Engineer: This site mixes aromatic rings with acidic and basic side chains, so a binder has to cover greasy surface without stranding charges. The target is a DUF7660 domain-containing protein from Micromonospora.

Its sequence is: MAVWRRDAGEAAMAEDDNRPLKRVDSLDDLVTWLRWIADDVARDPDAVENMTTDRYLEACAAYLQDRSRLQKRAGHPLPAQPTWQLLADALHAGCFYE

The starting antibody Fv is: VH: EVQLVQSGAEVKKPGSSVKVSCKASGGTFSRSAISWVRQAPGQGLEWMGVIALMLGGADYAQKFQGRVTITADESTSTAYMELSSLRSEDTAVYYCARGPYSLPSGHLDYWGQGTLVTVSS VL: NFMLTQPHSVSESPGKTVTISCTRSSGSIDSKYLQWYQQRPGSAPTTVIYRGSNRPSGVPDRFSGSIDSSSNSASLTISGLKTEDEADYYCQSLDLSTYEWVFGGGTKLTVL

Backbone model:
Amino acid sequence: MAVWRRDAGEAAMAEDDNRPLKRVDSLDDLVTWLRWIADDVARDPDAVENMTTDRYLEACAAYLQDRSRLQKRAGHPLPAQPTWQLLADALHAGCFYE
Amino acid sequence: EVQLVQSGAEVKKPGSSVKVSCKASGGTFSRSAISWVRQAPGQGLEWMGVIALMLGGADYAQKFQGRVTITADESTSTAYMELSSLRSEDTAVYYCARGPYSLPSGHLDYWGQGTLVTVSS
Amino acid sequence: NFMLTQPHSVSESPGKTVTISCTRSSGSIDSKYLQWYQQRPGSAPTTVIYRGSNRPSGVPDRFSGSIDSSSNSASLTISGLKTEDEADYYCQSLDLSTYEWVFGGGTKLTVL
């Protein structure tokens, strides 16, 4: 049986010391997160795969569809109401998800 | 540039387990999909499963469900594949391979050097 | 699941052209999920074609990939054959119902 990592901030998001938040649990957190992503992209534009709005939006959609499918197969389906963290994850992944 | 370096060859008895490591360098590990593919002597390639770090999980070929576990340690940029209840037919070279940041990963761009696992009594 | 059927072996002379087929047994072949790998003896595989017809950087343009929907097959074509092209070649596709990747049985290319 596949074991999925938790999608909420149970694991520390410590891959970059400059990250502003461990978890995204509110609208204010999501705003902070988006502004950090924008700054991060500006500092390293070569790390971004989806440079146009249409590609970005398509990547966000693909990420959500793939994550939903994989979590359902693992027995941990996404909740009916999206969490703030799910939105934060998708909006970040849109920059480089293919 | 991305490099994948795997742990060394192993000799195992039937019924035991093996855990092969795959250390990645270059690129962004957290945005990777790491697949495991094996090749029995003189045979073709067989896909075993994948860990997709952006999606926070692993998925496995049905043939290996219940026997294989794929994990990763982001702090060391290392993926692991553990195969349990080993049988002689599990003798193979085990490869890790890295694809684009998504599932389904379109192609496997970078391959490790392979790890020979020999299962004999 | 489906099978990807490749000829067991093919051979051709240096400078000539060879085509290796890959036929999908059920479900439609889809270039979005179709790759070709080259494996020289004793080495790990490397990608020569991805998404049906694209070449990764460093792969010569004498390698080309195509799809034939009517026969439900893909083809890898190698023109201007060189002795270094002697290798095993595998196609790969995705089972969208299970999200499992499937490899073809492999084709040994001999350059005479």

Analyst: The structures and binding changes here are all computed predictions, not laboratory measurements. Numbering is sequential along each chain. I call antibody residues heavy or light; the rest are the target's. Each design is compared with its parent, the best so far.

Engineer: I'm worried heavy D59G might wreck binding. Should I be?

Analyst: No, it is predicted to leave binding about the same. It removes an acidic side chain from CDR-H2, but neither version has a reliable placement on the target, so there are no contacts to interpret. The start remains the parent.

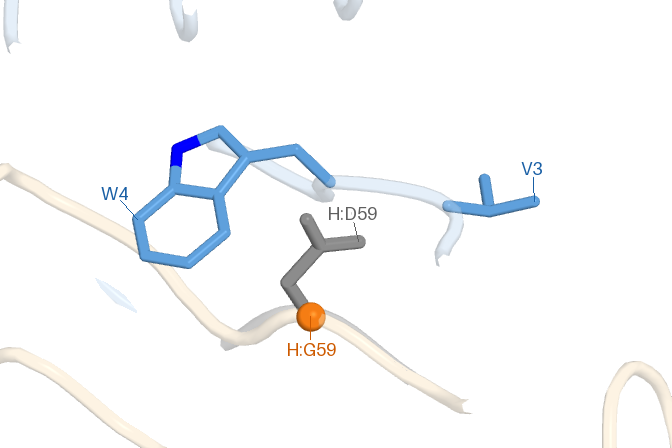
Heavy D59G near target V3 and W4, with the old binder laid onto the new pose, the old side chain gray, the new residue orange and the target blue. Only one of the repeated predictions is pictured each time, with dashes for its possible hydrogen bonds; the discussion ignores those that don't recur across predictions.

Engineer: Characterise the effect of light Y99D on binding.

Analyst: Neutral: predicted binding is essentially unaltered. The CDR-L3 aspartate only grazes target R69 and R73, forming no salt bridge despite the opposite charges. We keep the tyrosine.

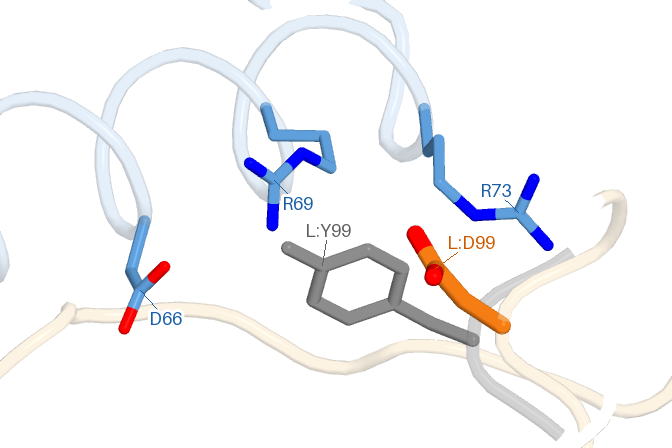
Light Y99D with target D66, R69 and R73.

Engineer: Is binding diminished in the heavy G56I/light Y99F design?

Analyst: No, it is predicted to be about level. Heavy I56 in CDR-H2 rests against target R67, and light F99 against R69. Arginine's hydrocarbon stem can accommodate nonpolar neighbours, but these contacts bring no clear advantage, so the parent stays.

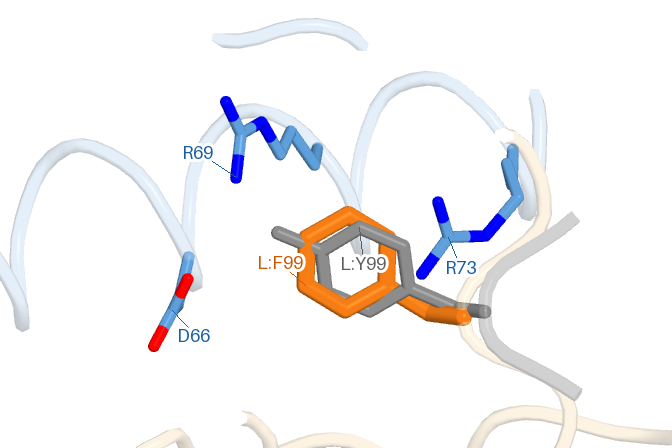
Light Y99F with target D66, R69 and R73.

Engineer: Should I worry about heavy R31G?

Analyst: Yes, binding is predicted to worsen. CDR-H1 loses a positive charge and gains flexibility. Either could matter, but with both poses uncertain, contacts cannot explain the loss. The arginine stays.

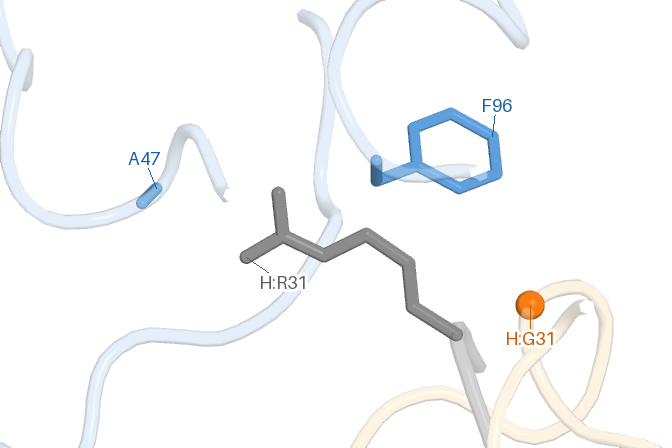
Heavy R31G with target A47 and F96.

Engineer: How would you characterise heavy L103I?

Analyst: Neutral: modelled binding hardly moves. This relocates a branch on a hydrophobic CDR-H3 side chain, and the antibody's placement remains unresolved. We keep the leucine.

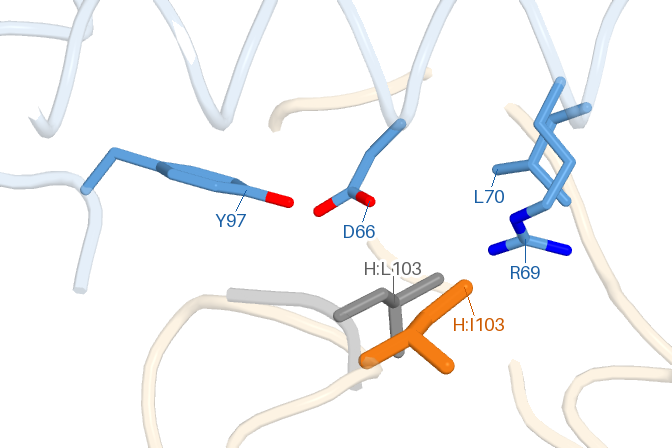
Heavy L103I with target D66, R69, L70 and Y97.

Engineer: Does heavy M54L/Y101P diminish binding?

Analyst: No; predicted binding is enhanced, and a credible pose emerges where the parent has none. Heavy L54 in CDR-H2 lies against target A93 and hydrogen-bonds through its backbone to Y63. Heavy P101 in CDR-H3 meets target F96. Proline restricts a loop and sits well against aromatic rings, which may help, but neither mutation is tested alone. This design becomes the parent.

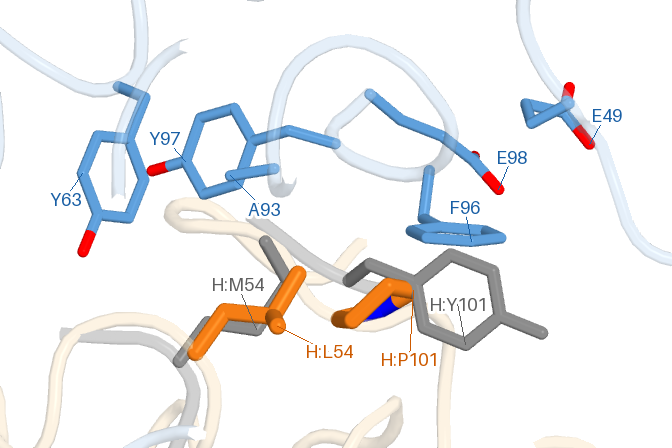
Heavy M54L/Y101P with target Y63, A93, F96 and their neighbours.

Engineer: I'm worried heavy S102V might spoil binding. Should I be?

Analyst: Yes, binding is predicted to worsen greatly. The CDR-H3 serine nestles against target Y97 and E98, hydrogen-bonding to the E98 backbone. With valine, no dependable pose remains. Losing the hydroxyl and adding a branch may both be costly in a close polar contact. We keep the serine.

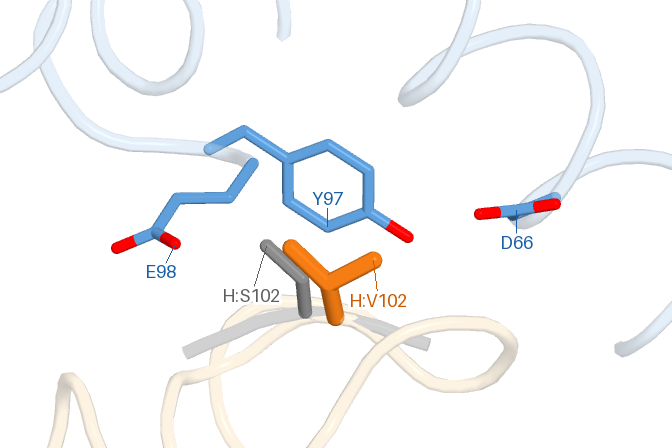
Heavy S102V with target D66, Y97 and E98.

Engineer: Characterise the effect of heavy L55Y.

Analyst: Unfavourable: predicted binding suffers. This CDR-H2 leucine sits among target Y63, D66, R67, L70 and Y97, whereas the tyrosine design cannot be placed reliably. A longer, rigid side chain with a polar tip probably fits that space poorly. The leucine stays.

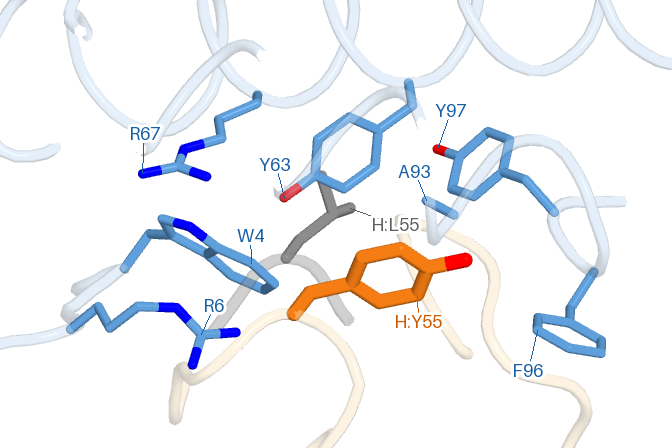
Heavy L55Y with target residues including W4, Y63, R67 and Y97.

Engineer: Is binding diminished with heavy G57A/P101A?

Analyst: Yes, it is predicted to be diminished. Heavy G57 in CDR-H2 only brushes target W4 and L70, while alanine presses against W4. Heavy A101 gives up proline's contact with target F96 and scarcely reaches Y97. The antibody shifts, gaining contacts with target A2 and V3, including a backbone hydrogen bond, but separating heavy L55 from target L70. Neither mutation can be singled out, and the parent stands.

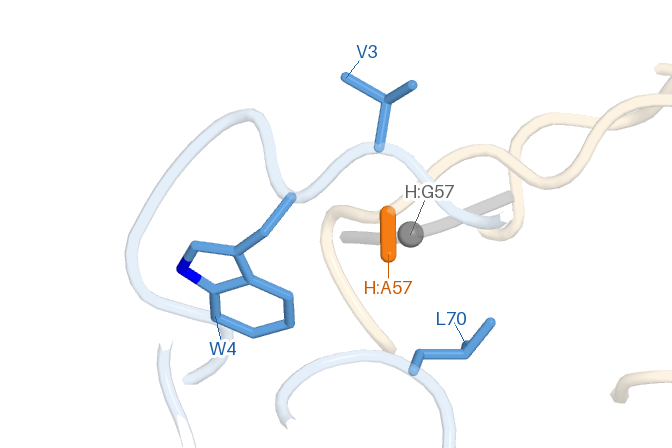
Heavy G57A with target V3, W4 and L70.

Engineer: Is heavy R31Y/S102K cause for concern?

Analyst: Yes, binding is expected to weaken. Heavy Y31 still touches target F96 and adds H92, but trades arginine's salt bridge with D40 for a hydrogen bond to R19. Heavy K102 stays against target Y97 and E98, replacing serine's hydrogen bond to the E98 backbone with a salt bridge. As the pose moves, heavy L54 leaves target A93 to pack against Y63 and F96, and heavy P100 loses target E98. The new interactions apparently fail to repay the old, so neither mutation is kept.

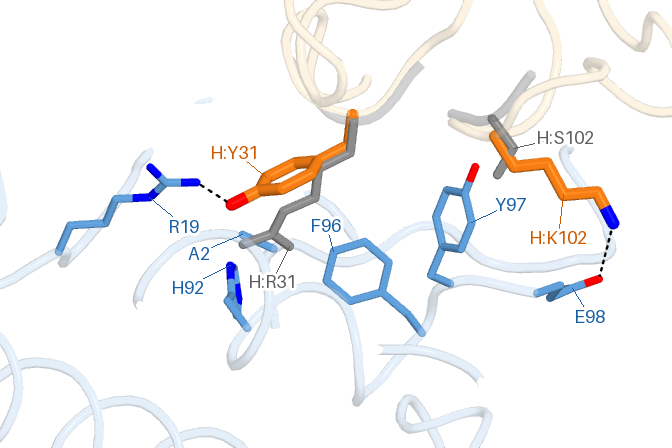
Heavy R31Y/S102K near target R19, H92, F96, Y97 and E98, with the old binder laid onto the new pose.

Engineer: What is the effect of heavy P101G?

Analyst: Neutral: computed binding is about unchanged. Glycine loses the contact with target F96 and only skims Y97, so proline's ring seems dispensable. That casts suspicion on heavy G57A in the earlier pair, although alanine and glycine need not behave alike. The parent retains proline.

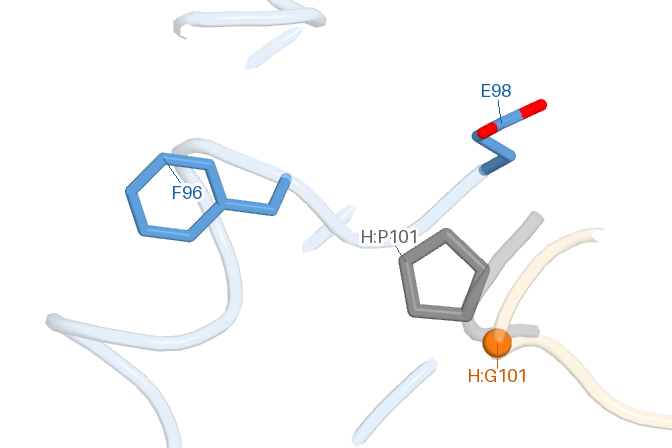
Heavy P101G with target F96 and E98.

Engineer: Is binding diminished in the heavy L53T/L55F design?

Analyst: Yes, predicted binding falls. Heavy L53 in CDR-H2 has only a glancing contact with target A12, and threonine finds no consistent partner. Heavy F55 keeps leucine's neighbours and adds target W4, yet the salt bridge from heavy R31 to target D40 disappears, as does the contact from heavy L54 to target A93. Both designs with a ring at heavy 55 lose ground, suggesting excess bulk, though threonine may contribute here. We keep the parent.

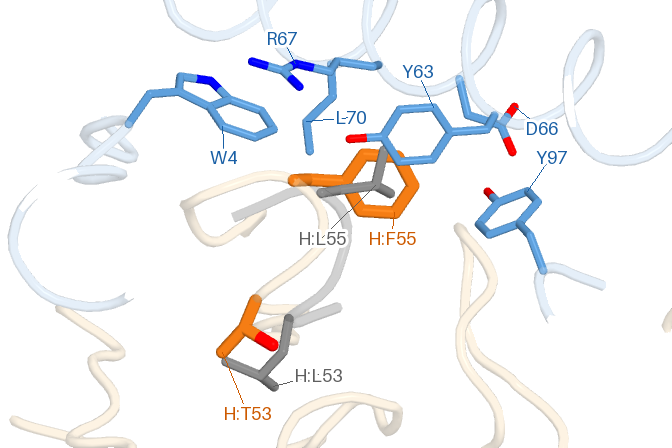
Heavy L53T/L55F with target W4, Y63, D66, R67, L70 and Y97.

Engineer: I'm worried heavy L54M/light L94Y might hurt binding. Should I be?

Analyst: No, it is predicted to enhance it. The restored methionine lies across target H92, A93 and F96, where leucine has A93 and the backbone bond to Y63. The pose adjusts, bringing heavy L103 against target D66. Light 94, in CDR-L3, makes no lasting target contact as either residue. Methionine's reach is a plausible explanation, but an indirect effect of the tyrosine is also possible. Both pass into the new parent.

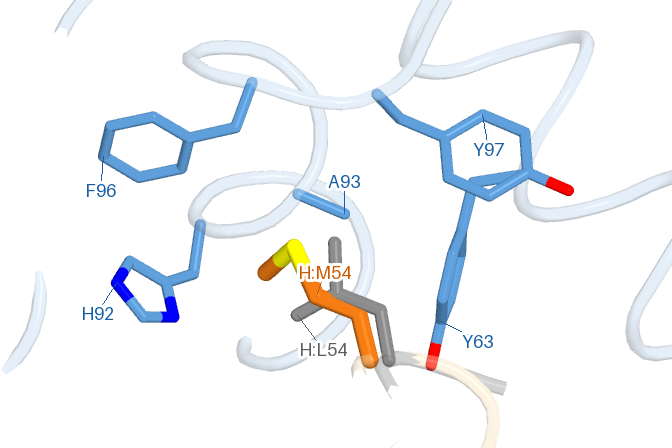
Heavy L54M with target Y63, H92, A93, F96 and Y97.

Engineer: Characterise the effect of heavy M54L/S102T.

Analyst: Unfavourable: modelled binding suffers. In a shifted pose, heavy L54 keeps target F96 but loses H92 and A93. Heavy T102 touches target Y97 and E98, just as serine does. Threonine retains a hydroxyl but branches like valine, so the cost could come from that shape, from leucine's reduced contact, or from both. Neither is carried forward.

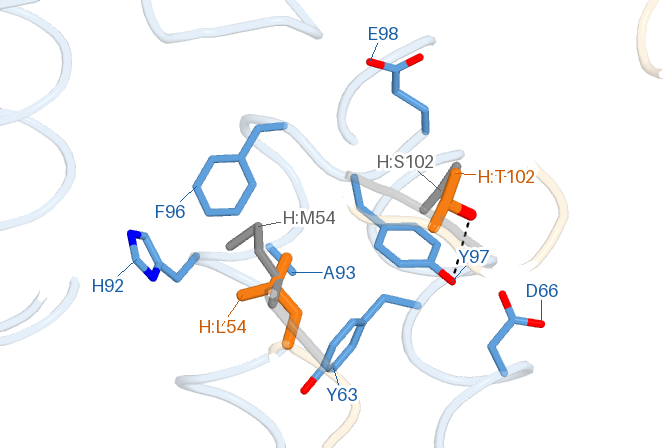
Heavy M54L/S102T with target residues including H92, A93, F96, Y97 and E98.

Engineer: Does heavy P104E diminish binding?

Analyst: No; it is predicted to enhance it. The CDR-H3 proline lightly brushes target D66 and Y97. Glutamate puts a like charge near D66, so its own contact doesn't explain the gain. The antibody repositions, however, and heavy D59, Y60 and Q65 meet target A2, V3 and M1, respectively. Meanwhile heavy M54 loses target F96, heavy L55 loses target L70, and heavy A58 loses a backbone hydrogen bond to target R73. Removing proline may let the loop settle differently. This design becomes the parent.

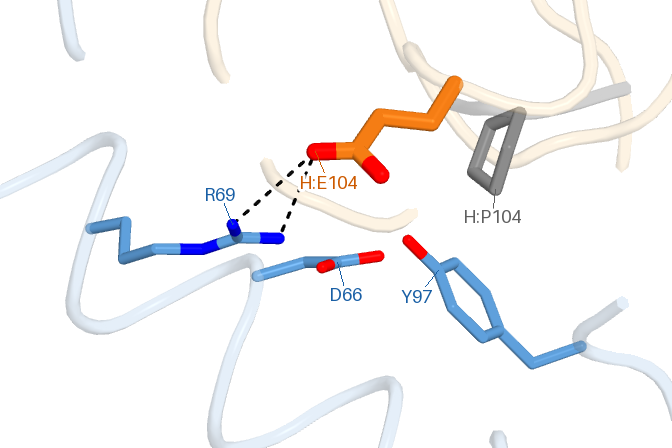
Heavy P104E with target D66, R69 and Y97.

Engineer: Which design ranks best overall?

Analyst: That one, which differs from the start by heavy Y101P/P104E and light L94Y. Its predicted binding is far better than the start's, with moderate confidence in the interface.

Its sequence is: VH: EVQLVQSGAEVKKPGSSVKVSCKASGGTFSRSAISWVRQAPGQGLEWMGVIALMLGGADYAQKFQGRVTITADESTSTAYMELSSLRSEDTAVYYCARGPPSLESGHLDYWGQGTLVTVSS VL: NFMLTQPHSVSESPGKTVTISCTRSSGSIDSKYLQWYQQRPGSAPTTVIYRGSNRPSGVPDRFSGSIDSSSNSASLTISGLKTEDEADYYCQSYDLSTYEWVFGGGTKLTVL

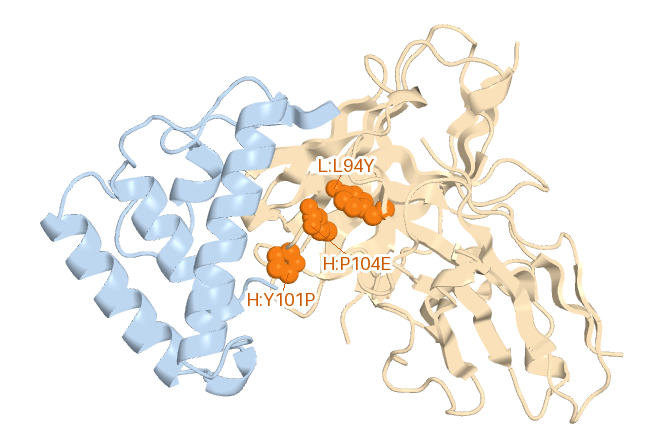
The whole final complex, with the target pale blue, the binder pale orange and side chains that differ from the start as orange spheres.

Engineer: So what does this target want from a binder?

Analyst: The predictions favour an interface carried mainly by CDR-H2 and CDR-H3. Non-aromatic hydrophobic side chains suit its centre, with heavy M54 against target A93 and heavy L55 among target Y63, D66, R67 and Y97. The backbones of heavy G56, A58 and Y60 pair with those of target R5, V3 and M1.

At the target's other end, they favour a small, unbranched polar residue at heavy 102, where serine hydrogen-bonds to target Y97, and either proline or glycine at heavy 101. Arginine is preferred at heavy 31, beside target F96. Glutamate outranks proline at heavy 104, probably indirectly. Salt bridges join heavy D59 to target R73 and light R51 to target E98, though their value is not established.

They argue against stripping the side chain from heavy 31, putting rings at heavy 55, or adding branching or length at heavy 102. The clearest warnings are heavy R31G, L55Y and especially S102V, because each is tested alone.